Antibody side chains against a FeoA-like domain

The site on this FeoA-like domain-containing protein from Bacillota poses a mixed chemical problem. Nonpolar and aromatic side chains on its strands and loops need covering, a helix presents both basic and acidic groups, and the amino-terminal stretch offers backbone that pairs with either water or a partner. An antibody Fv has to accommodate all three with one surface.

Target sequence: MSIDGGCLSLISLSDVSTGAYCHIAAVELEGLLRRRILDLGMIPGTLVKCVRRSAAGDPIAFAVRGSTIALRNEDARCIKVYPTN

Starting Fv: VH: QVQLVQSGAEVKKPGASVKVSCKASGYTFTDYLMHWVRQAPGQGLEWVGWIMIEIDVAFYAQKFRGRVTMTRDTSISTAYMELSRLRSDDTAVYYCARNFGEGSGAEEGFGPWGRGTLVTVSS VL: QAVLTQPPSVSGAPGQRVTISCTGSSSNSEKIKLVHWYQQLPGTAPKLLIYEDDYRPSGVPDRFSGSKSGTSASLAITGLQAEDEADYYCQSWGSNPLARVFGGGTQLTVL

Folding the sequences together gives this model.
Amino acid sequence: MSIDGGCLSLISLSDVSTGAYCHIAAVELEGLLRRRILDLGMIPGTLVKCVRRSAAGDPIAFAVRGSTIALRNEDARCIKVYPTN
Amino acid sequence: QVQLVQSGAEVKKPGASVKVSCKASGYTFTDYLMHWVRQAPGQGLEWVGWIMIEIDVAFYAQKFRGRVTMTRDTSISTAYMELSRLRSDDTAVYYCARNFGEGSGAEEGFGPWGRGTLVTVSS
Amino acid sequence: QAVLTQPPSVSGAPGQRVTISCTGSSSNSEKIKLVHWYQQLPGTAPKLLIYEDDYRPSGVPDRFSGSKSGTSASLAITGLQAEDEADYYCQSWGSNPLARVFGGGTQLTVL
């Protein structure tokens, strides 16, 4: 039996711990950045790993489909995820 | 050559349950959401919910919460929607539809779609 | 709760331009969110026609176009053809960004 996602809290991608995995639930970015994010495969349903954080916590590096993308904290906040371990 | 192949038509009595299947091929099944959308005869499209395949988490339209369960079997790339306590106004074609994607990226529209499964609820 | 309102029907003659509107709930002063459009030919499953307001999937002719302004989105069809006779639906996020909502649909008749 599947878990009812209405009973789970989403977290922001910016809150995913280094080394942890998550699944994209919503991408609430707009414009060119949204297009770039989606083209790299950061889409609803896709597995993402938080690879590294800078010492300041910004930017954050994420692995998706064999590529790595760096996002500022403010942009990663606009991506909602379910944590996966 | 992405395909979504749905199970055949069903006839049910009020109070029964129905489970519709949607077998996916041509893409990595666990990387996408699968949506379920229904259409009563002569009526518009109505979103029922989605399932996030890899982690088995479903999100339901409020109207259906408590009566619908979405599941999947990743070993056979198949998604399921089960609707319980059927009423005559649940008579509809039930579609599965994946997140839209083209080229290297996917968008949040729906496509491809299955061909639909007619569920008829009558005494 | 987001509601998307479409006219029940529109009509046009071959070669003409028609538009189909999709208006978000007036009780929410926010801009209408990203809108997708679907064409449903009689007896078939819906087909994605326009995604994210104004992008066309491969294979969709450029006489189909989308636009959005304020609380409303619009699908335009130019050079109207007989095969365009179908039902058209807009779709967006619900009030919850995890939810989805369809407009009521518009029946296009080609005279």

Residues are numbered sequentially along each chain, not by an antibody convention. All structures and outcomes here are computed predictions, and none has been confirmed by experiment. Each mutant is compared with its parent, the best design up to that point.

Predicted affinity for the mutant combining heavy-chain I55H and N99F goes down sharply. In the parent, Ile55 in CDR-H2 rests against target His23 and Tyr82, and Asn99 in CDR-H3 hydrogen-bonds to the backbone of target Pro44. The mutant cannot be placed reliably on the target. Histidine is more polar than isoleucine and phenylalanine has no side-chain donor, so either swap could be responsible. Neither is kept.

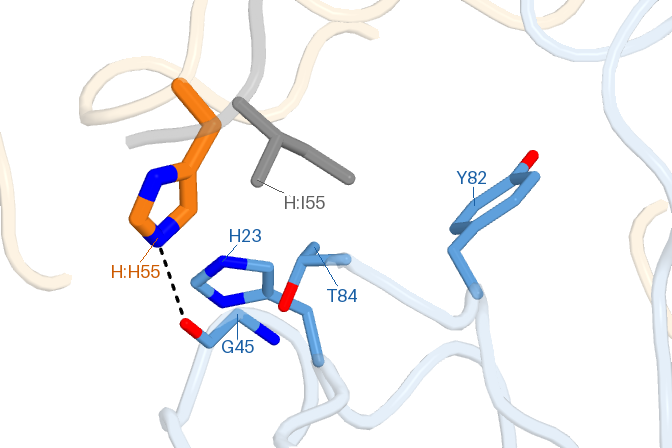
Heavy-chain I55H, with the old side chain in gray, the new one in orange, and target His23, Gly45, Tyr82 and Thr84 in blue. Here and below, any dashes link polar atoms that lie close in one sampled model; a bond that most other predictions lack is treated as absent in the text.

For light-chain Y51R, the predicted outcome is essentially unchanged affinity. This framework position makes no consistent contact with the target as either tyrosine or arginine. Elsewhere, some heavy-chain packing against target Ile43, Ala25 and His23 disappears at no evident cost. The parent stays.

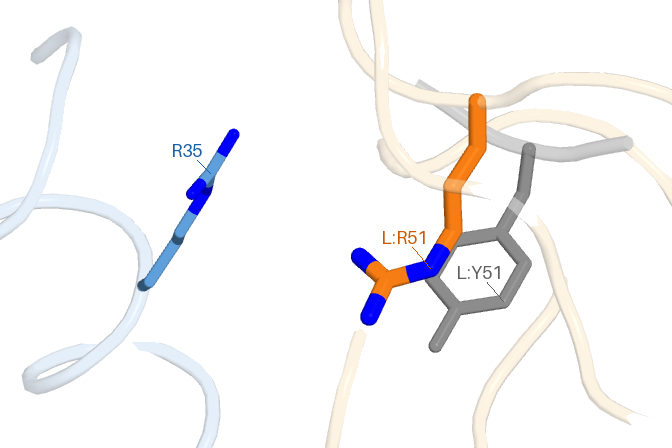
Light-chain Y51R, shown with target Arg35.

With light-chain L34S, the modelled hold on the target is much tighter. Leu34 in CDR-L1 lies against Arg34 of the target helix, whereas serine hydrogen-bonds to it. A smaller side chain plausibly leaves the arginine more room among its acidic partners on the antibody, and this mutant alone cannot separate that effect from the new bond. It becomes the parent.

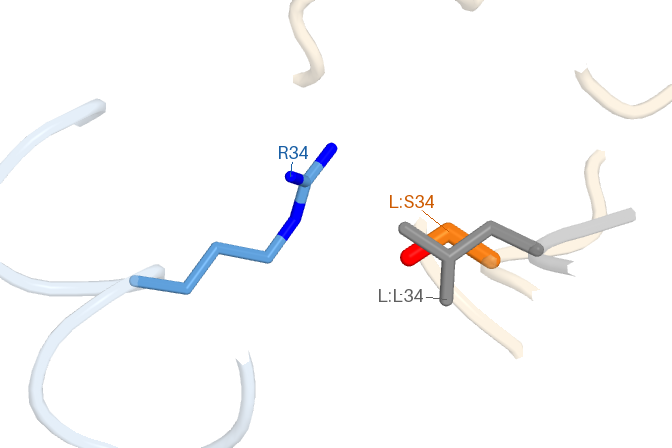
Light-chain L34S, shown with target Arg34.

Modelling suggests that heavy-chain E54G has little effect on recognition of the target. Glu54 in CDR-H2 both hydrogen-bonds to target His23 and leans on it, while glycine hardly reaches it. The glutamate's contacts may only repay the cost of shedding water. The swap is not carried forward.

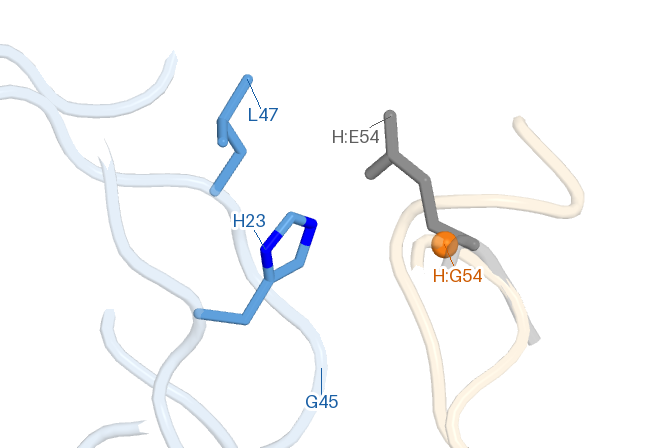
Heavy-chain E54G, shown with target His23, Gly45 and Leu47.

Against the parent, light-chain R100D has far lower computed affinity. Arg100 in CDR-L3 only grazes target Pro44, yet the mutant has no dependable binding geometry. Direct contacts do not explain this. Reversing the charge may disturb the antibody's own loops, which already carry several acidic residues. Arginine stays.

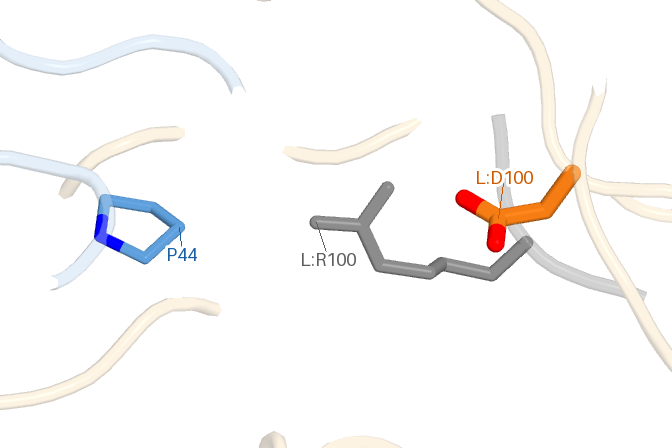
Light-chain R100D, shown with target Pro44.

Predicted affinity for the heavy-chain M52L mutant goes down. Met52 in CDR-H2 spans target His23, Ala25, Gly45 and Tyr82. Leucine keeps only His23 and Gly45, and heavy-chain Tyr32 also comes away from target Ile43. Both side chains are nonpolar, so the likely difference is shape, with flexible, unbranched methionine following this surface better. The swap is dropped.

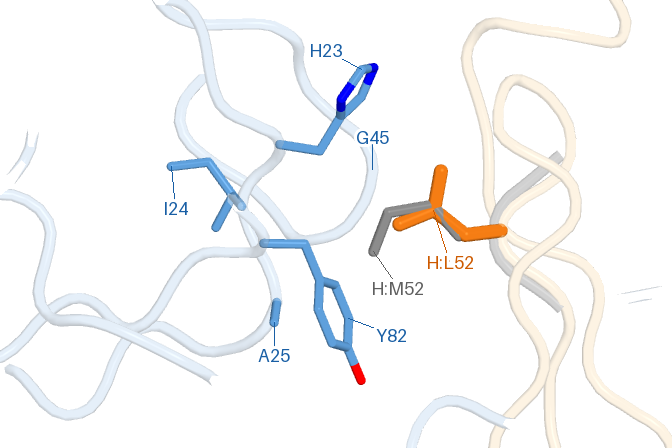
Heavy-chain M52L, shown with target His23, Ala25, Gly45 and Tyr82.

For heavy-chain I55L together with light-chain S34E, the predicted outcome is a large loss of affinity. Leu55 still meets target His23 and Tyr82, and Glu34 replaces serine's hydrogen bond with packing and a salt bridge to target Arg34. These reasonable-looking contacts do not account for the loss. Renewed crowding of the arginine and altered branching at heavy-chain position 55 are both possible causes, and neither swap is kept.

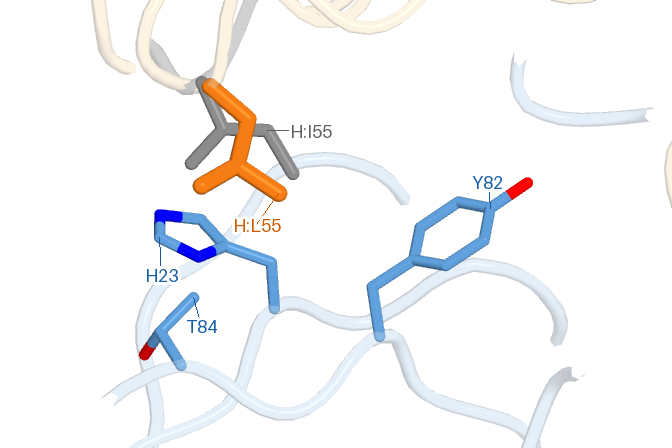
Heavy-chain I55L, shown with target His23, Tyr82 and Thr84.

With light-chain S34V, the expected hold on the target is neither tighter nor looser. Valine gives up the hydrogen bond to target Arg34 and simply sits against it. Since that costs nothing evident, serine's advantage over leucine probably owes more to size than to hydrogen bonding. The parent retains serine.

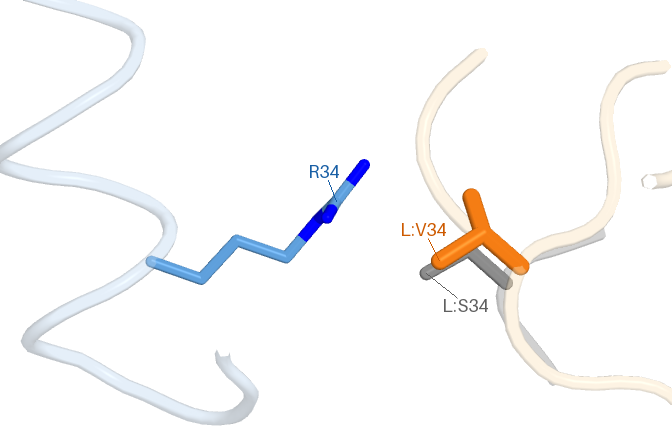
Light-chain S34V, shown with target Arg34.

Modelling suggests that heavy-chain I55V hinders recognition of the target. One carbon shorter than isoleucine, valine still touches target His23 but no longer Tyr82. In the heavy chain, Trp50 also loses target Tyr82 and Asn99 loses its bond to target Pro44, although Glu108 gains packing against target Leu38. Isoleucine's reach appears to help seat the surrounding patch, and it stays.

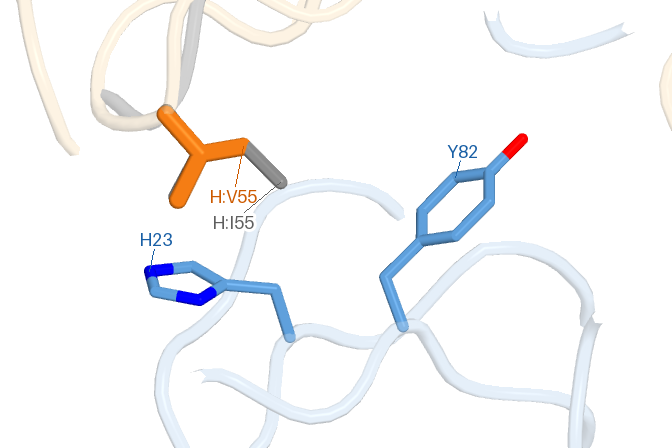
Heavy-chain I55V, shown with target His23 and Tyr82.

Against the parent, the mutant with heavy-chain D31L and E107G has higher computed affinity. Position 31 in CDR-H1 only skims the target, near Gly45 and Arg65, before and after. In the parent, Glu107 in CDR-H3 forms a salt bridge with target Arg34 and covers Leu38 and Pro44, whereas glycine just brushes Leu38 and Ile43. Losing contacts does not explain a gain. Removing two carboxylates may lower the cost of shedding water, or glycine may relax the loop, but neither swap can be credited alone. Both pass into the new parent.

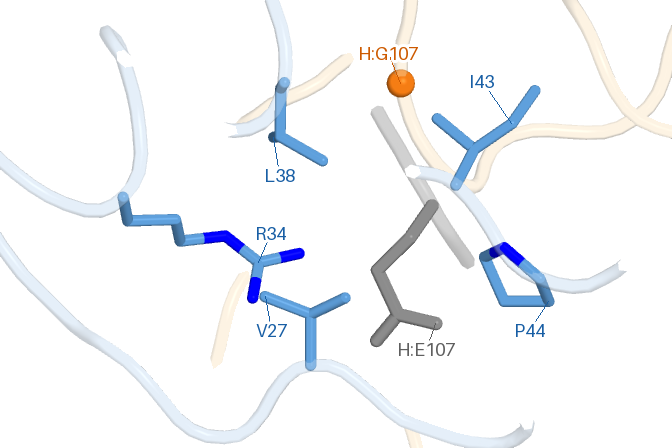
Heavy-chain E107G, shown with target Arg34, Leu38, Ile43 and Pro44.

Predicted affinity for the mutant pairing heavy-chain A58V with light-chain Y51A stays about the same. Val58 in CDR-H2 preserves the backbone bonds to target Ile3 and Gly5 and adds contact with Ser2, while Ala51 loses a faint touch on target Arg35. Elsewhere, hydrogen bonds appear to target Ser2, Asp39 and Arg65, and some packing against Arg35 and Tyr82 goes. These shifts may offset one another, and the parent stands.

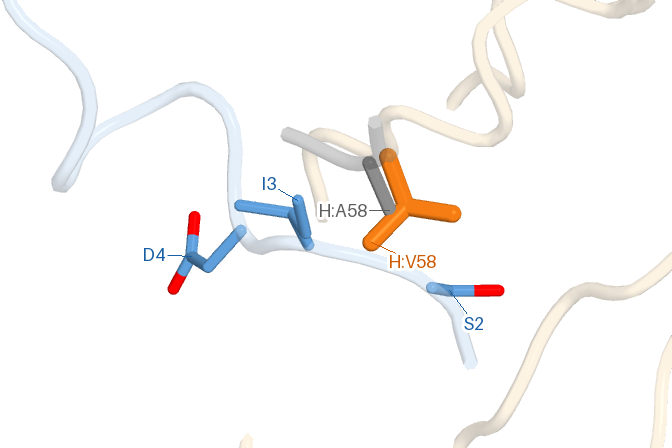
Heavy-chain A58V, shown with target Ser2, Ile3 and Asp4.

For heavy-chain V57I, the prediction is no real change in affinity. Either side chain at this CDR-H2 position nestles against target Leu8 and Tyr82. The extra carbon seems to fit without finding a new partner, and valine is retained.

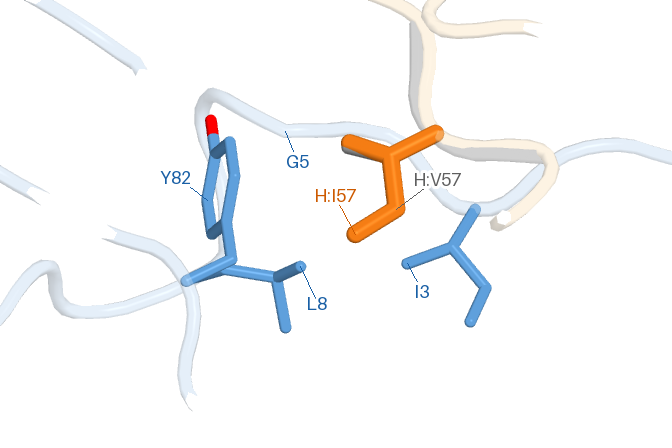
Heavy-chain V57I, shown with target Ile3, Gly5, Leu8 and Tyr82.

With heavy-chain D56G, the modelled hold on the target is much as before. Glycine loses aspartate's packing against target Ser2 but keeps the backbone bond to Ile3, and heavy-chain Arg72 gains a bond to the backbone of target Met1. This part of CDR-H2 seems to work mainly through its main chain. The parent is unchanged.

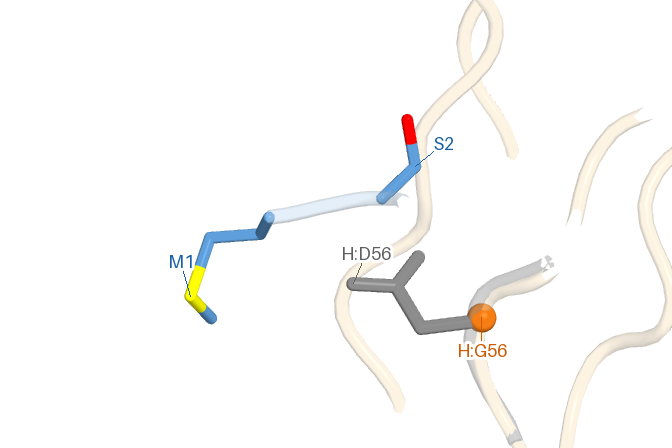
Heavy-chain D56G, shown with target Met1 and Ser2.

Modelling suggests that light-chain P97H makes little difference to recognition. Histidine lies against target Glu28 as proline does, although its CDR-L3 neighbour Trp93 loses contact with target Val27 and Glu28. This region appears to tolerate some rearrangement. Proline stays.

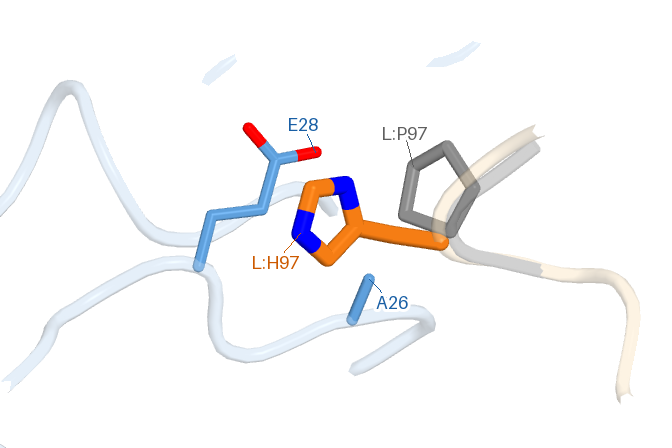
Light-chain P97H, shown with target Ala26 and Glu28.

Against the parent, heavy-chain D56G combined with S104K gives similar computed affinity. Gly56 again loses target Ser2 and keeps the backbone bond to Ile3, while heavy-chain Thr71 and Arg72 pick up target Met1. Lysine at position 104 in CDR-H3 could in principle pair with target Asp39, but like serine it makes only glancing contact. Neither swap is adopted.

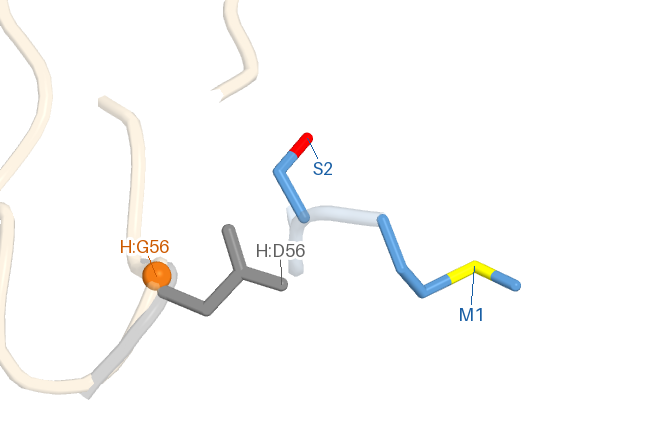
Heavy-chain D56G from the double mutant, shown with target Met1 and Ser2.

Predicted affinity for the heavy-chain F100Y mutant holds level. Either ring at this CDR-H3 position scarcely meets target Ile43, and the added hydroxyl finds no partner on the target. Light-chain Pro97 gains contact with target Ala26 without evident benefit. Phenylalanine remains.

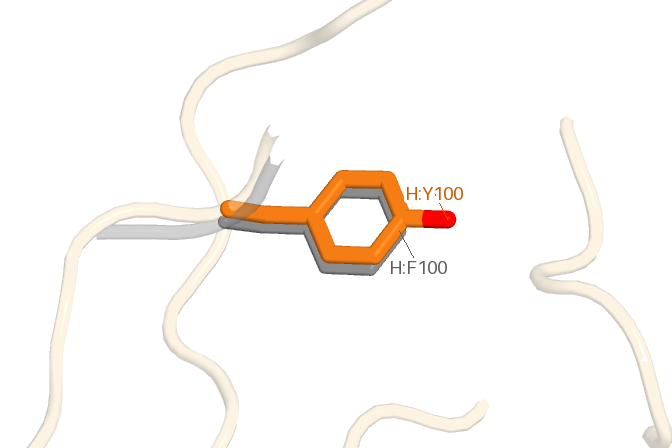
Heavy-chain F100Y, with no target residue near enough to be drawn.

For light-chain Y55D, the predicted outcome is about the same affinity. Tyr55 in CDR-L2 lies along target Arg35, and aspartate replaces that packing with a salt bridge. Arginine can accept either kind of partner, and here they seem to be of similar value. The parent keeps tyrosine.

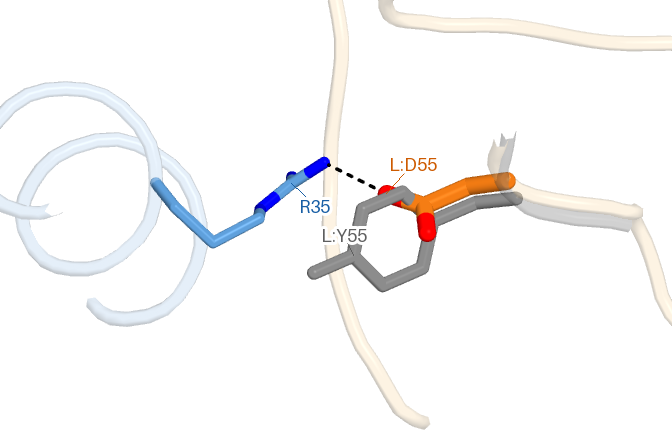
Light-chain Y55D, shown with target Arg35.

With heavy-chain M52F, the expected hold on the target is looser. Phenylalanine touches target His23, Gly45 and Tyr82, just as methionine does in the parent, so the contacts leave the loss unexplained. Taken with M52L, it suggests that a flexible chain fits here better than a branch or a rigid ring. Methionine is kept.

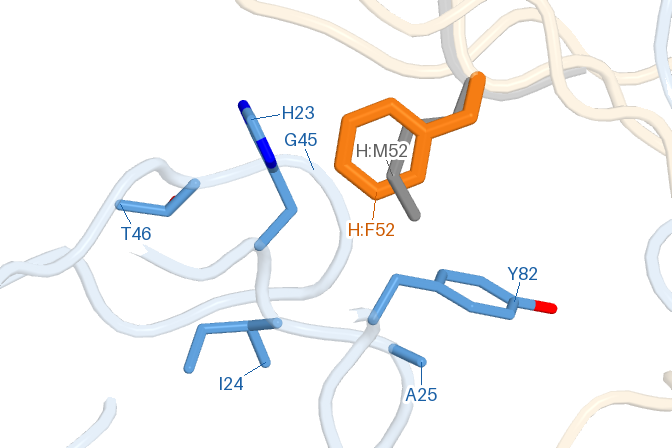
Heavy-chain M52F, shown with target His23, Ala25, Gly45 and Tyr82.

The best design overall carries light-chain L34S with heavy-chain D31L and E107G. It is predicted to bind far better than the starting Fv, and its interface is modelled with confidence.

Final Fv: VH: QVQLVQSGAEVKKPGASVKVSCKASGYTFTLYLMHWVRQAPGQGLEWVGWIMIEIDVAFYAQKFRGRVTMTRDTSISTAYMELSRLRSDDTAVYYCARNFGEGSGAGEGFGPWGRGTLVTVSS VL: QAVLTQPPSVSGAPGQRVTISCTGSSSNSEKIKSVHWYQQLPGTAPKLLIYEDDYRPSGVPDRFSGSKSGTSASLAITGLQAEDEADYYCQSWGSNPLARVFGGGTQLTVL

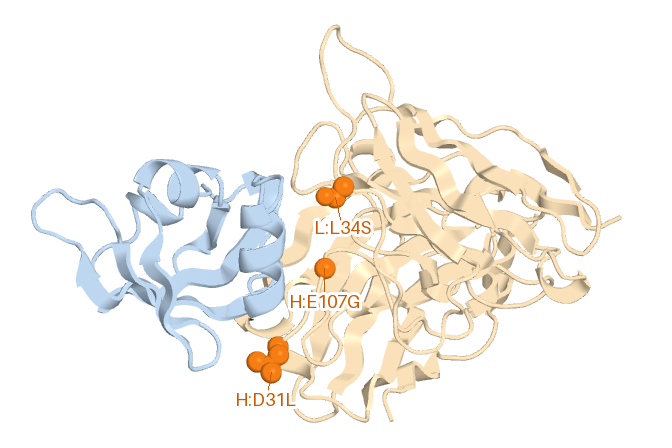
The whole final complex, with the target in pale blue, the binder in pale orange, and side chains that differ from the start as orange spheres.

The predictions favor a closely fitted nonpolar surface over target His23 and Tyr82, with methionine at heavy-chain position 52, isoleucine at 55, and valine or isoleucine at 57. Heavy-chain positions 56 and 58 pair with the target's amino-terminal backbone and allow more freedom of side chain. At target Arg34, the preference is for a small residue, serine or valine, at light-chain position 34, alongside salt bridges from heavy-chain Glu108 and light-chain Glu52. Target Arg35 accepts either tyrosine or aspartate at light-chain position 55. Heavy-chain Leu31 and Gly107 are favored as a pair over the acidic residues they replace.

The same predictions argue against leucine at light-chain position 34, leucine or phenylalanine at heavy-chain position 52, shortening heavy-chain Ile55, and reversing the charge of light-chain Arg100. Heavy-chain Asn99, which bonds to the backbone of target Pro44, is prudent to keep, although its replacement is tested only alongside another swap. Across this site, the size and shape of a side chain appear to be better guides to predicted affinity than an added salt bridge.